Researcher: How does the starting nanobody sit on its target, a bacterial cytoplasmic protein?

Target: MKKAAILTFTSEKSVFFHALINVIDMKDKGMDTILILEGASTKFLEDMVREDRDFHQLYLKLKERAIIGAICFACSKMTKTLELAESEFLPICGSLEGHVPLNEYVEAGYQIITF

Starting nanobody: QVQLQESGGGLVQAGGSLRLSCAASGGTYGIQAMAWFRQAPGKAREFAAGILWHIGTTDYEDSVKGRFTISRDNAKNTMYLQMNSLKPEDTAVYYCAAGLDVGSSGLSKPEKYDYWGKGTQVTVSS

The two are predicted to dock like this:
């Protein structure tokens, strides 16, 4: 099975949108695919979780498919979305100086694709 | 500081099953891996099963492969050990451990684990 980790750092909604539609499509096509929210992309948790925001419908698809693999602890603190991730029971990771250790994904055979 | 609390131990006949739980609390976002170690009377503590917390990669001691299954529920910060086809030699105190910097190659190494539970007794009668 092919494995891909979609890693987002972008602050741009249009780039983030493309990350979301691709990770969903890859999962639906049988890939072992996960989404990692890092950096400025953690701010988009508001647009995902809030019912009337741009990414809410895509977020429901992400949750249904268990695609979200990690939300960066340090970065979600900086973008003030940590409590939102907690209330959604999302997987929050900070084991590398407060951030997500990409080494674990590479060692597990994931191809890292960044947005 | 991370606190670990095991549950689910007990007495079971050979061939039976038990499910252990380990609930983690405190500063859990730094946890990289969790594991089950076991210690039989008069023996050294030995690795049974481990899991990389976020990615879910697992490792097992050879004597338990195919019989034990480690899993986790990240939302509840809880690790599980499903133990099937239990044998008298599985009798031990089972300890939950959590490590902040373990890596996939360190899952079986007790020195990689920073936090330990008090243990839960598993006794398998013949």
């Amino acid at each position: 099975m092919k494995k891909a980790a979609i890693l987002t750092f972008t602050s741009e909604k249009s780039v983030f949108f493309h990350a979301l539609i691709n990770v969903i499509d890859m999962k639906d096509k049988g890939m072992d695919t996960i989404l990692i929210l890092e950096g400025a992309s953690t701010k988009f948790l508001e647009d995902m979780v809030r019912e009337d925001r741009d990414f809410h419908q895509l977020y429901l698809k992400l949750k249904e498919r268990a695609i979200i693999g990690a939300i960066c602890f340090a970065c979600s603190k900086m973008t003030k979305t940590l409590e939102l991730a907690e209330s959604e029971f999302l997987p929050i990771c900070g084991s590398l100086e407060g951030h997500v250790p990409l080494n674990e994904y590479v060692e597990a055979g994931y191809q890292i694709i960044t947005f | 500081q991370v606190q670990l609390q095991e549950s689910g131990g007990g007495l079971v006949q050979a061939g039976g099953s038990l499910r252990l739980s380990c609930a983690a609390s405190g500063g859990t976002y730094g946890i990289q891996a969790m594991a089950w170690f076991r210690q039989a009377p008069g023996k050294a503590r030995e690795f049974a099963a481990g899991i990389l917390w976020h990615i879910g990669t697992t490792d097992y001691e050879d004597s338990v492969k195919g019989r034990f299954t480690i899993s986790r529920d990240n939302a509840k910060n809880t690790m599980y050990l499903q133990m099937n086809s239990l044998k008298p030699e599985d009798t031990a105190v089972y300890y939950c451990a959590a490590g902040l910097d373990v890596g996939s190659s360190g899952l079986s190494k007790p020195e990689k684990y920073d936090y330990w539970g008090k243990g839960t007794q598993v006794t398998v009668s013949s």

Modeller: All structures and outcomes here are computed rather than measured, so real binding may differ. Numbering is sequential along each chain, not by an antibody scheme.

In the binder's CDR1 loop, Tyr29 rests against target Phe73 and Ile92 and hydrogen bonds to Glu86 and, backbone to backbone, Gly94. Binder Gln32 hydrogen bonds to target Glu104. In CDR2, His54 meets target Cys93 and the Ile92 backbone, while Ile55 lies against target Glu104, Tyr105, Ala108 and Tyr110. Framework Ala75 touches target Phe89, and CDR3 Ser104 hydrogen bonds to target Glu107.

Researcher: What does Gln32 to Leu do, given that bond to target Glu104?

Modeller: It is expected to reduce affinity, and no reliable pose emerges. Leucine cannot replace the hydrogen bond and probably suits this polar patch poorly.

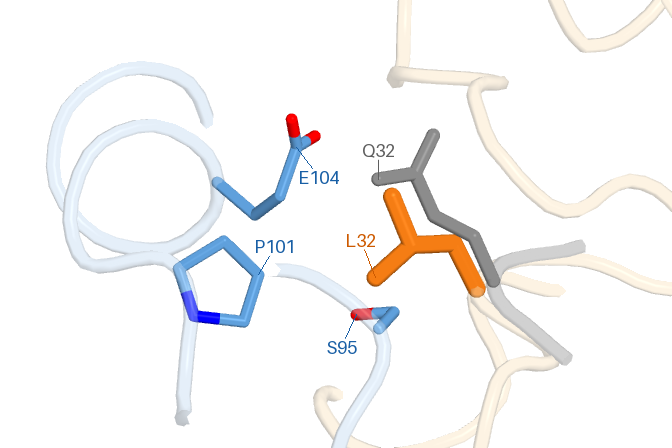
Gln32 to Leu, with the old side chain gray, the new one orange, and target Ser95, Pro101 and Glu104 blue. Throughout, dashed lines are the polar contacts of just the one model drawn; a bond that most other predictions lack is treated as absent in the text.

Researcher: Binder Gly30 grazes target Gly94 and Ser95, and binder Ile31 grazes Ser95. What about Gly30 to Ala with Ile31 to Tyr?

Modeller: The calculation disfavors the pair. The mutant's placement is uncertain; added bulk may disturb the loop, but neither swap can be singled out.

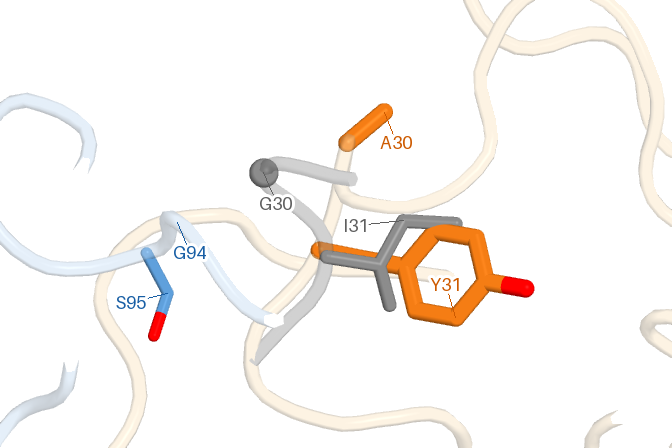
Gly30 to Ala and Ile31 to Tyr, overlaid on the earlier pose beside target Gly94 and Ser95.

Researcher: And Gln32 to Lys with Ser104 to Ala, changing the partners of target Glu104 and Glu107?

Modeller: Predicted affinity decreases, with no dependable pose. Two hydrogen-bonding groups change at once, and either could matter.

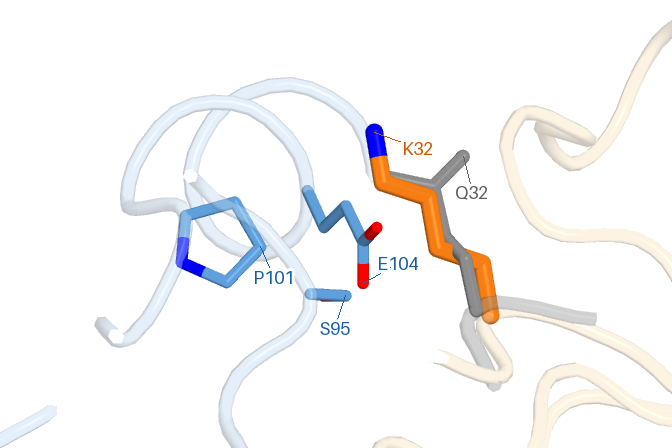
Gln32 to Lys near target Ser95, Pro101 and Glu104.

Researcher: How about Ile31 to Leu, at that light contact with target Ser95?

Modeller: Predicted affinity is about the same, so the starting design remains the baseline. Leucine brushes Ser95 much as isoleucine does.

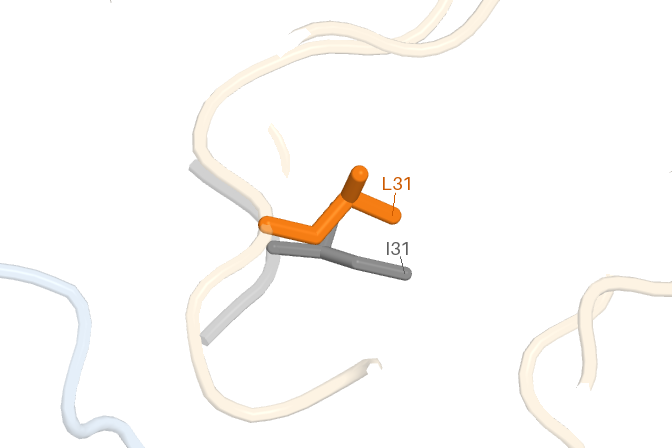
Ile31 to Leu, with no target residue close enough to draw.

Researcher: Binder Leu52, in CDR2, has no consistent target contact. What happens with Leu52 to Arg?

Modeller: It is expected to enhance affinity, and this mutant becomes the baseline. Arg52 finds no consistent partner here either, and binder Gln32 loses its bond to target Glu104, so the contacts do not explain the gain.

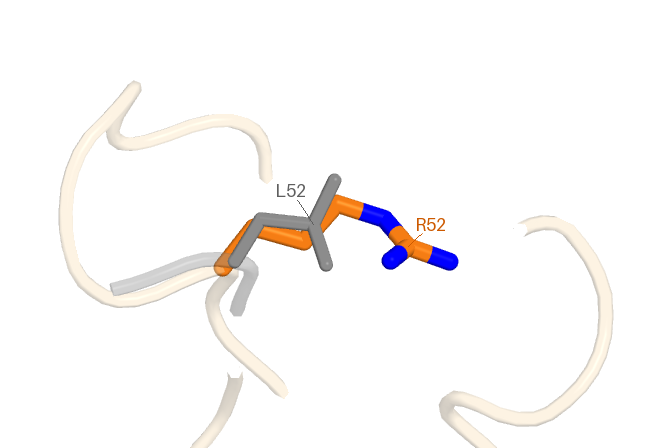
Leu52 to Arg, with no target residue within drawing range.

Researcher: Binder Tyr29 lies against target Phe73, Glu86 and Ile92, bonding to Glu86 and Gly94. What about Tyr29 to Phe?

Modeller: That is predicted to destabilize the complex greatly, leaving no trustworthy pose. Only the hydroxyl is removed, which suggests that its bond to Glu86 matters in this baseline.

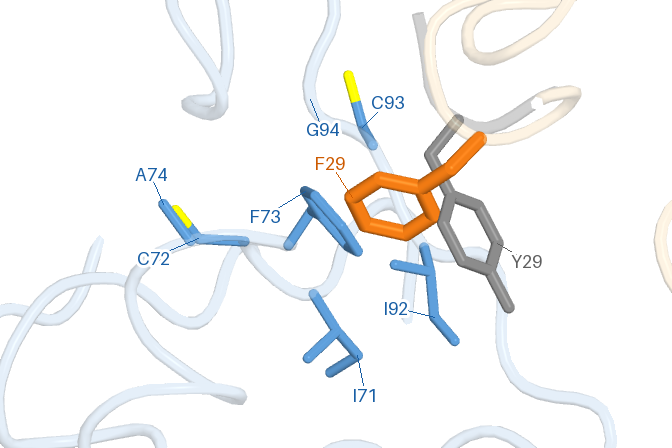
Tyr29 to Phe, overlaid on the earlier pose near target Phe73, Ile92 and Gly94.

Researcher: And Tyr29 to Arg, among the same neighbors?

Modeller: Predicted affinity falls sharply, and the pose is unresolved. Arginine could in principle pair with a glutamate, but its flexible, charged chain probably replaces the ring poorly against target Phe73.

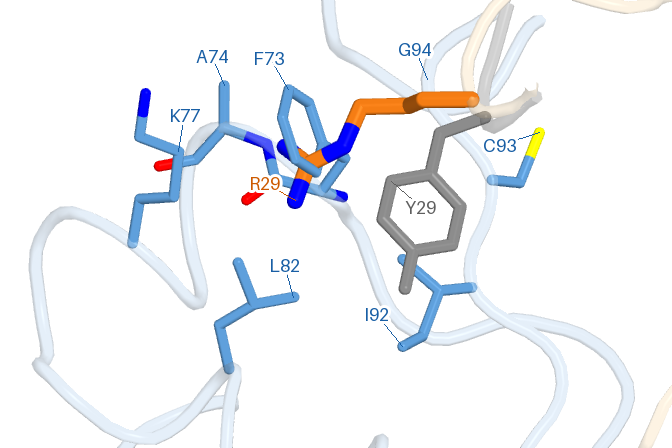
Tyr29 to Arg, overlaid on the earlier pose near target Phe73, Lys77 and Ile92.

Researcher: Suppose Tyr29 to Arg comes with Ser104 to Gly, where the binder's serine now only skims target Glu107?

Modeller: The combination is strongly disfavored by the calculation, again without a settled pose. Losing the tyrosine could account for that alone.

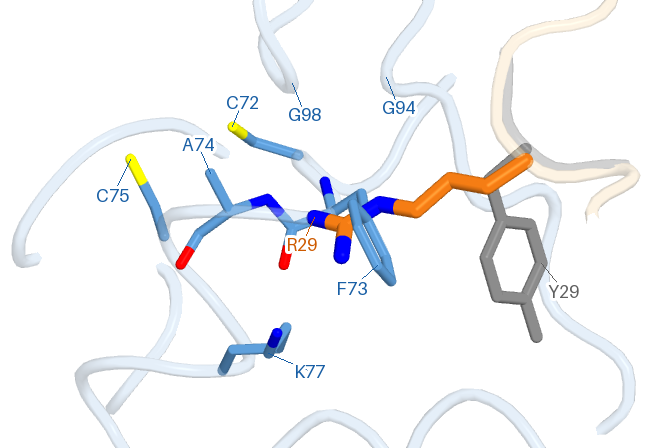
Tyr29 to Arg in the double mutant, overlaid on the earlier pose near target Phe73, Lys77 and Gly94.

Researcher: What of Gly30 to Ser, on the fringe of target Gly94 and Ser95?

Modeller: The calculation has no real preference, and the baseline stays. Serine makes the same glancing contacts, apparently adding nothing useful.

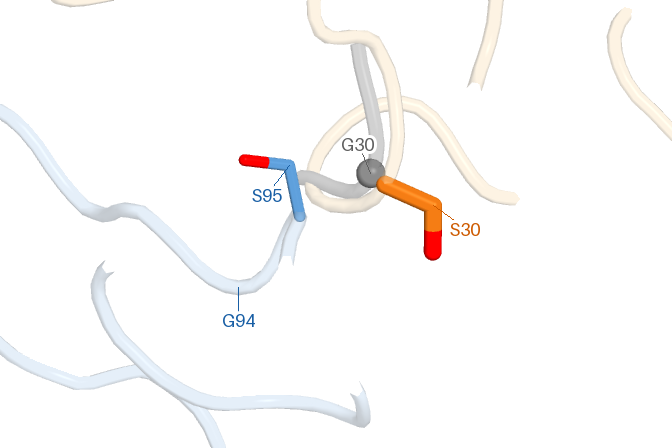
Gly30 to Ser beside target Gly94 and Ser95.

Researcher: And a negative charge in that spot, Gly30 to Asp?

Modeller: Expected affinity is essentially unchanged, so the swap is not kept. Aspartate also just grazes those residues, seemingly without a partner for its charge.

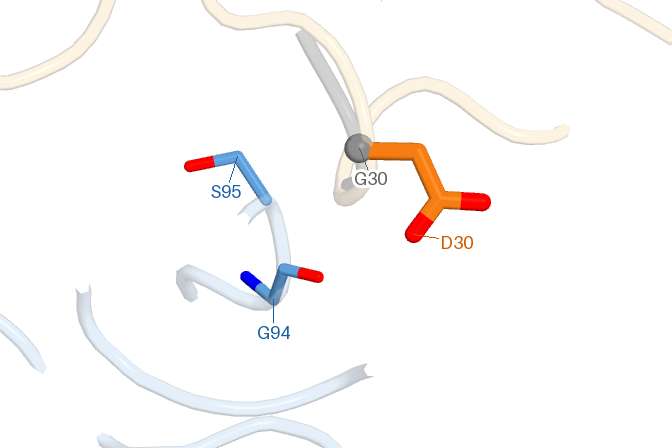
Gly30 to Asp beside target Gly94 and Ser95.

Researcher: What about Gly30 to Ile with Ile31 to Leu, along that same lightly touched target loop?

Modeller: Together they are expected to reduce affinity greatly, and the binder cannot be placed reliably. Leu31 alone is neutral in the starting design, so suspicion falls on Ile30, whose branching near the backbone may strain CDR1, or on the combination.

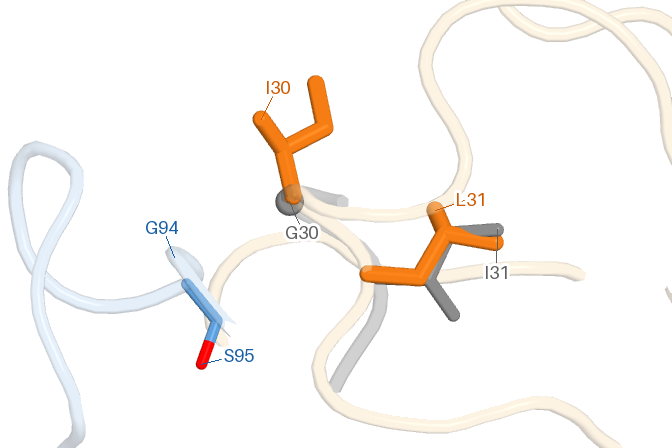
Gly30 to Ile and Ile31 to Leu near target Gly94 and Ser95.

Researcher: Binder Gln32 now only brushes target Ser95 and Glu104, as Gly30 does target Gly94 and Ser95. How does Gly30 to Arg with Gln32 to Arg fare?

Modeller: The pair is predicted to stabilize the complex and joins Arg52 in the baseline. Arg32 forms a salt bridge with target Glu104, hydrogen bonds to Asn103 and the Ser95 backbone, and lies along Ser95, Pro101 and Glu104. Arg30 merely grazes target Ser95. Binder Tyr29 settles against target Gly94, giving up its Glu86 bond and Ile92 contact. Arg32's reach and multiple hydrogen-bond donors offer a plausible explanation, though this mutant does not separate the swaps.

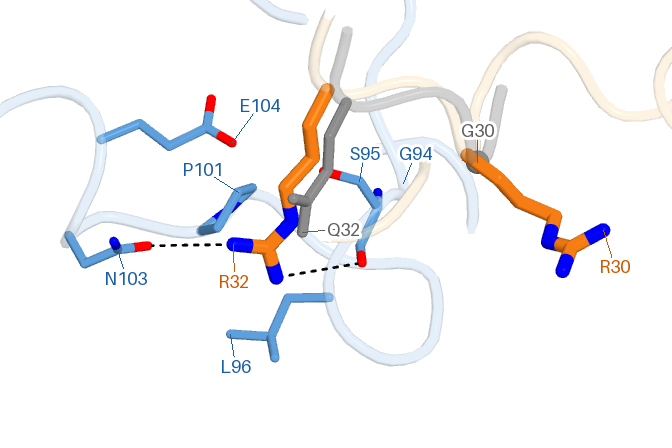
Gln32 to Arg and Gly30 to Arg with target Ser95, Pro101, Asn103 and Glu104.

Researcher: Binder Tyr29 now rests on target Phe73 and Gly94, with backbone bonds to Gly94 and Ser95. What does Tyr29 to Trp do?

Modeller: Predicted affinity holds roughly level, and tyrosine stays. Tryptophan keeps all those contacts. With the Glu86 bond already gone, another large aromatic ring seems to serve equally well.

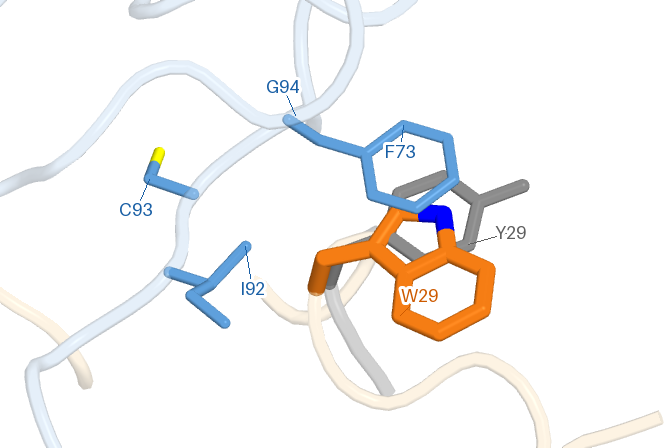
Tyr29 to Trp near target Phe73, Ile92 and Gly94.

Researcher: And Arg32 to Tyr, where the arginine spans target Ser95, Pro101, Asn103 and Glu104?

Modeller: The calculation strongly disfavors it. Tyrosine only leans on Glu104, although binder Ile55 gains contact with target Tyr110. The lost salt bridge and hydrogen bonds are the likely cost, and since Arg30 is still present, this supports a role for Arg32 itself.

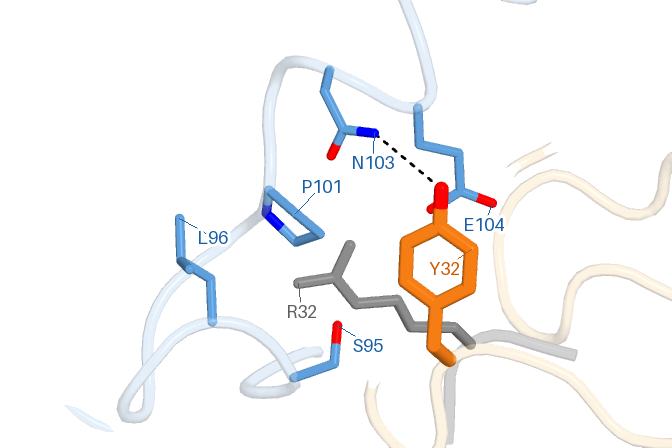
Arg32 to Tyr with target Ser95, Pro101, Asn103 and Glu104.

Researcher: What about Tyr29 to His, at the contact with target Phe73 and Gly94?

Modeller: A large drop in affinity is predicted, with no convincing pose. Histidine's smaller, more polar ring may cover that surface less well than tyrosine or tryptophan.

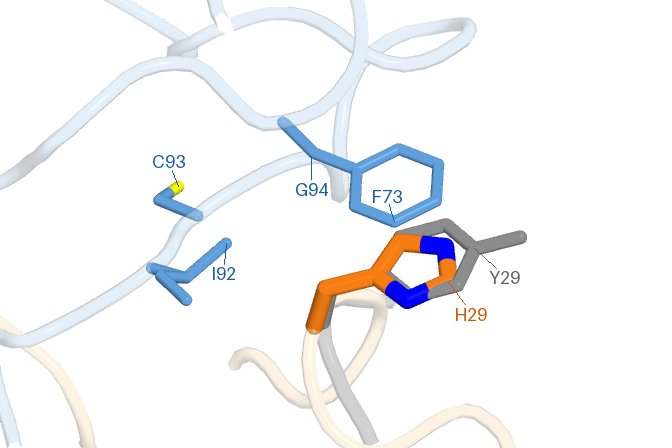
Tyr29 to His near target Phe73, Ile92 and Gly94.

Researcher: Binder His54 now rests only on target Cys93. What follows from His54 to Leu?

Modeller: Predicted affinity increases, and Leu54 enters the baseline. It keeps Cys93 and also reaches target Pro101, Glu104 and Tyr105. A nonpolar side chain probably fits this largely hydrophobic patch better, even though binder Arg32 loses its bond to the target Ser95 backbone and its packing against Glu104.

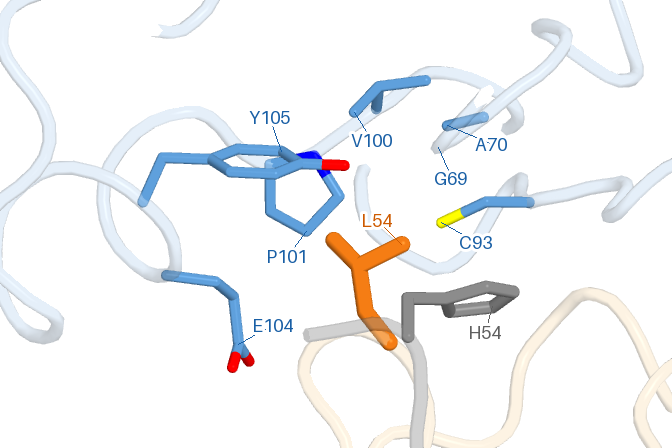
His54 to Leu among target Cys93, Pro101, Glu104 and Tyr105.

Researcher: With Leu54 in place and Tyr29 still on target Phe73 and Gly94, how does Tyr29 to Trp compare?

Modeller: It is neither favored nor disfavored by the calculation, so the baseline stands. Tryptophan adds contact with target Gly98, and binder Arg32 regains its bond to target Ser95, yet the extra contacts bring no clear benefit.

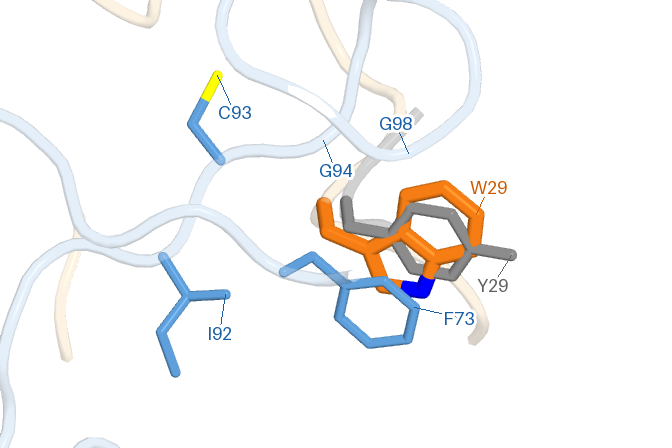
Tyr29 to Trp near target Phe73, Gly94 and Gly98.

Researcher: And Leu54 to Ser, where leucine meets target Cys93, Pro101, Glu104 and Tyr105?

Modeller: This is predicted to destabilize the complex severely. Ser54 hydrogen bonds to target Tyr105, and binder Ser104 to target Glu107, but leucine's packing disappears and binder Ile55 loses target Glu104. The new bonds apparently cannot repay the lost nonpolar contact.

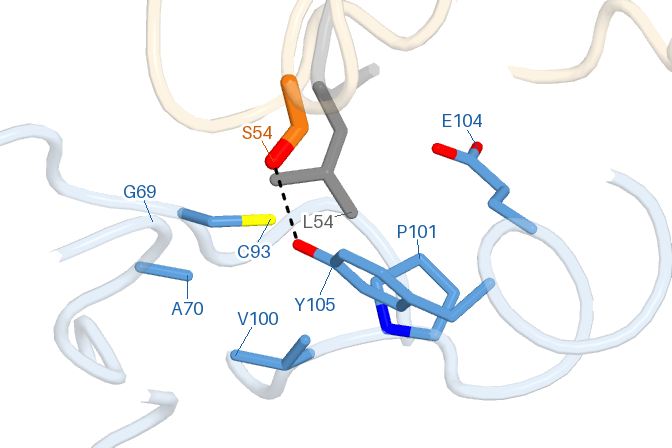
Leu54 to Ser among target Cys93, Pro101, Glu104 and Tyr105.

Researcher: Which design comes out best overall?

Modeller: The one carrying Gly30 to Arg, Gln32 to Arg, Leu52 to Arg and His54 to Leu: QVQLQESGGGLVQAGGSLRLSCAASGGTYRIRAMAWFRQAPGKAREFAAGIRWLIGTTDYEDSVKGRFTISRDNAKNTMYLQMNSLKPEDTAVYYCAAGLDVGSSGLSKPEKYDYWGKGTQVTVSS

The calculation favors it far above the start, with moderate confidence in its interface. Here both Arg32 and Arg52 form salt bridges with target Glu104.

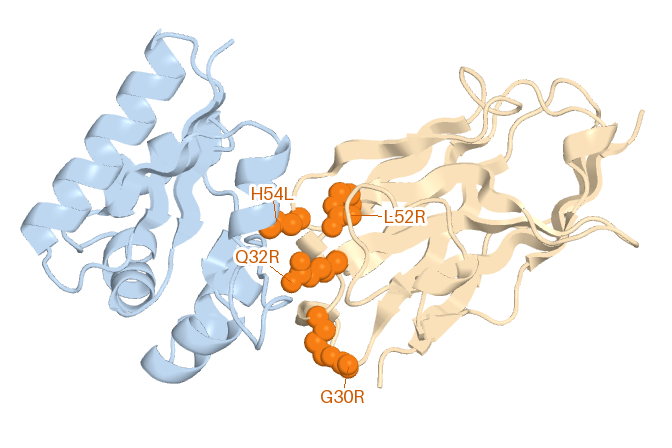
The final complex, with the target pale blue, the binder pale orange and the side chains that differ from the start as orange spheres.

Researcher: So what does this target want from a binder?

Modeller: The predictions favor tyrosine or tryptophan at binder position 29, covering target Phe73 while its backbone pairs with Gly94 and Ser95. They favor arginine at binder position 32, reaching target Asn103 and Glu104, and another at 52 near that glutamate. At binder position 54 they favor leucine against target Cys93, Pro101 and Tyr105. Binder Ile55 and Ala75 add packing, though their alternatives are untested.

They disfavor phenylalanine, histidine or arginine at binder position 29, leucine or tyrosine at 32, and a small polar residue such as serine at 54. Positions 30 and 31 make little contact and accept several swaps, but the predictions warn against pairing Ala30 with Tyr31 or Ile30 with Leu31.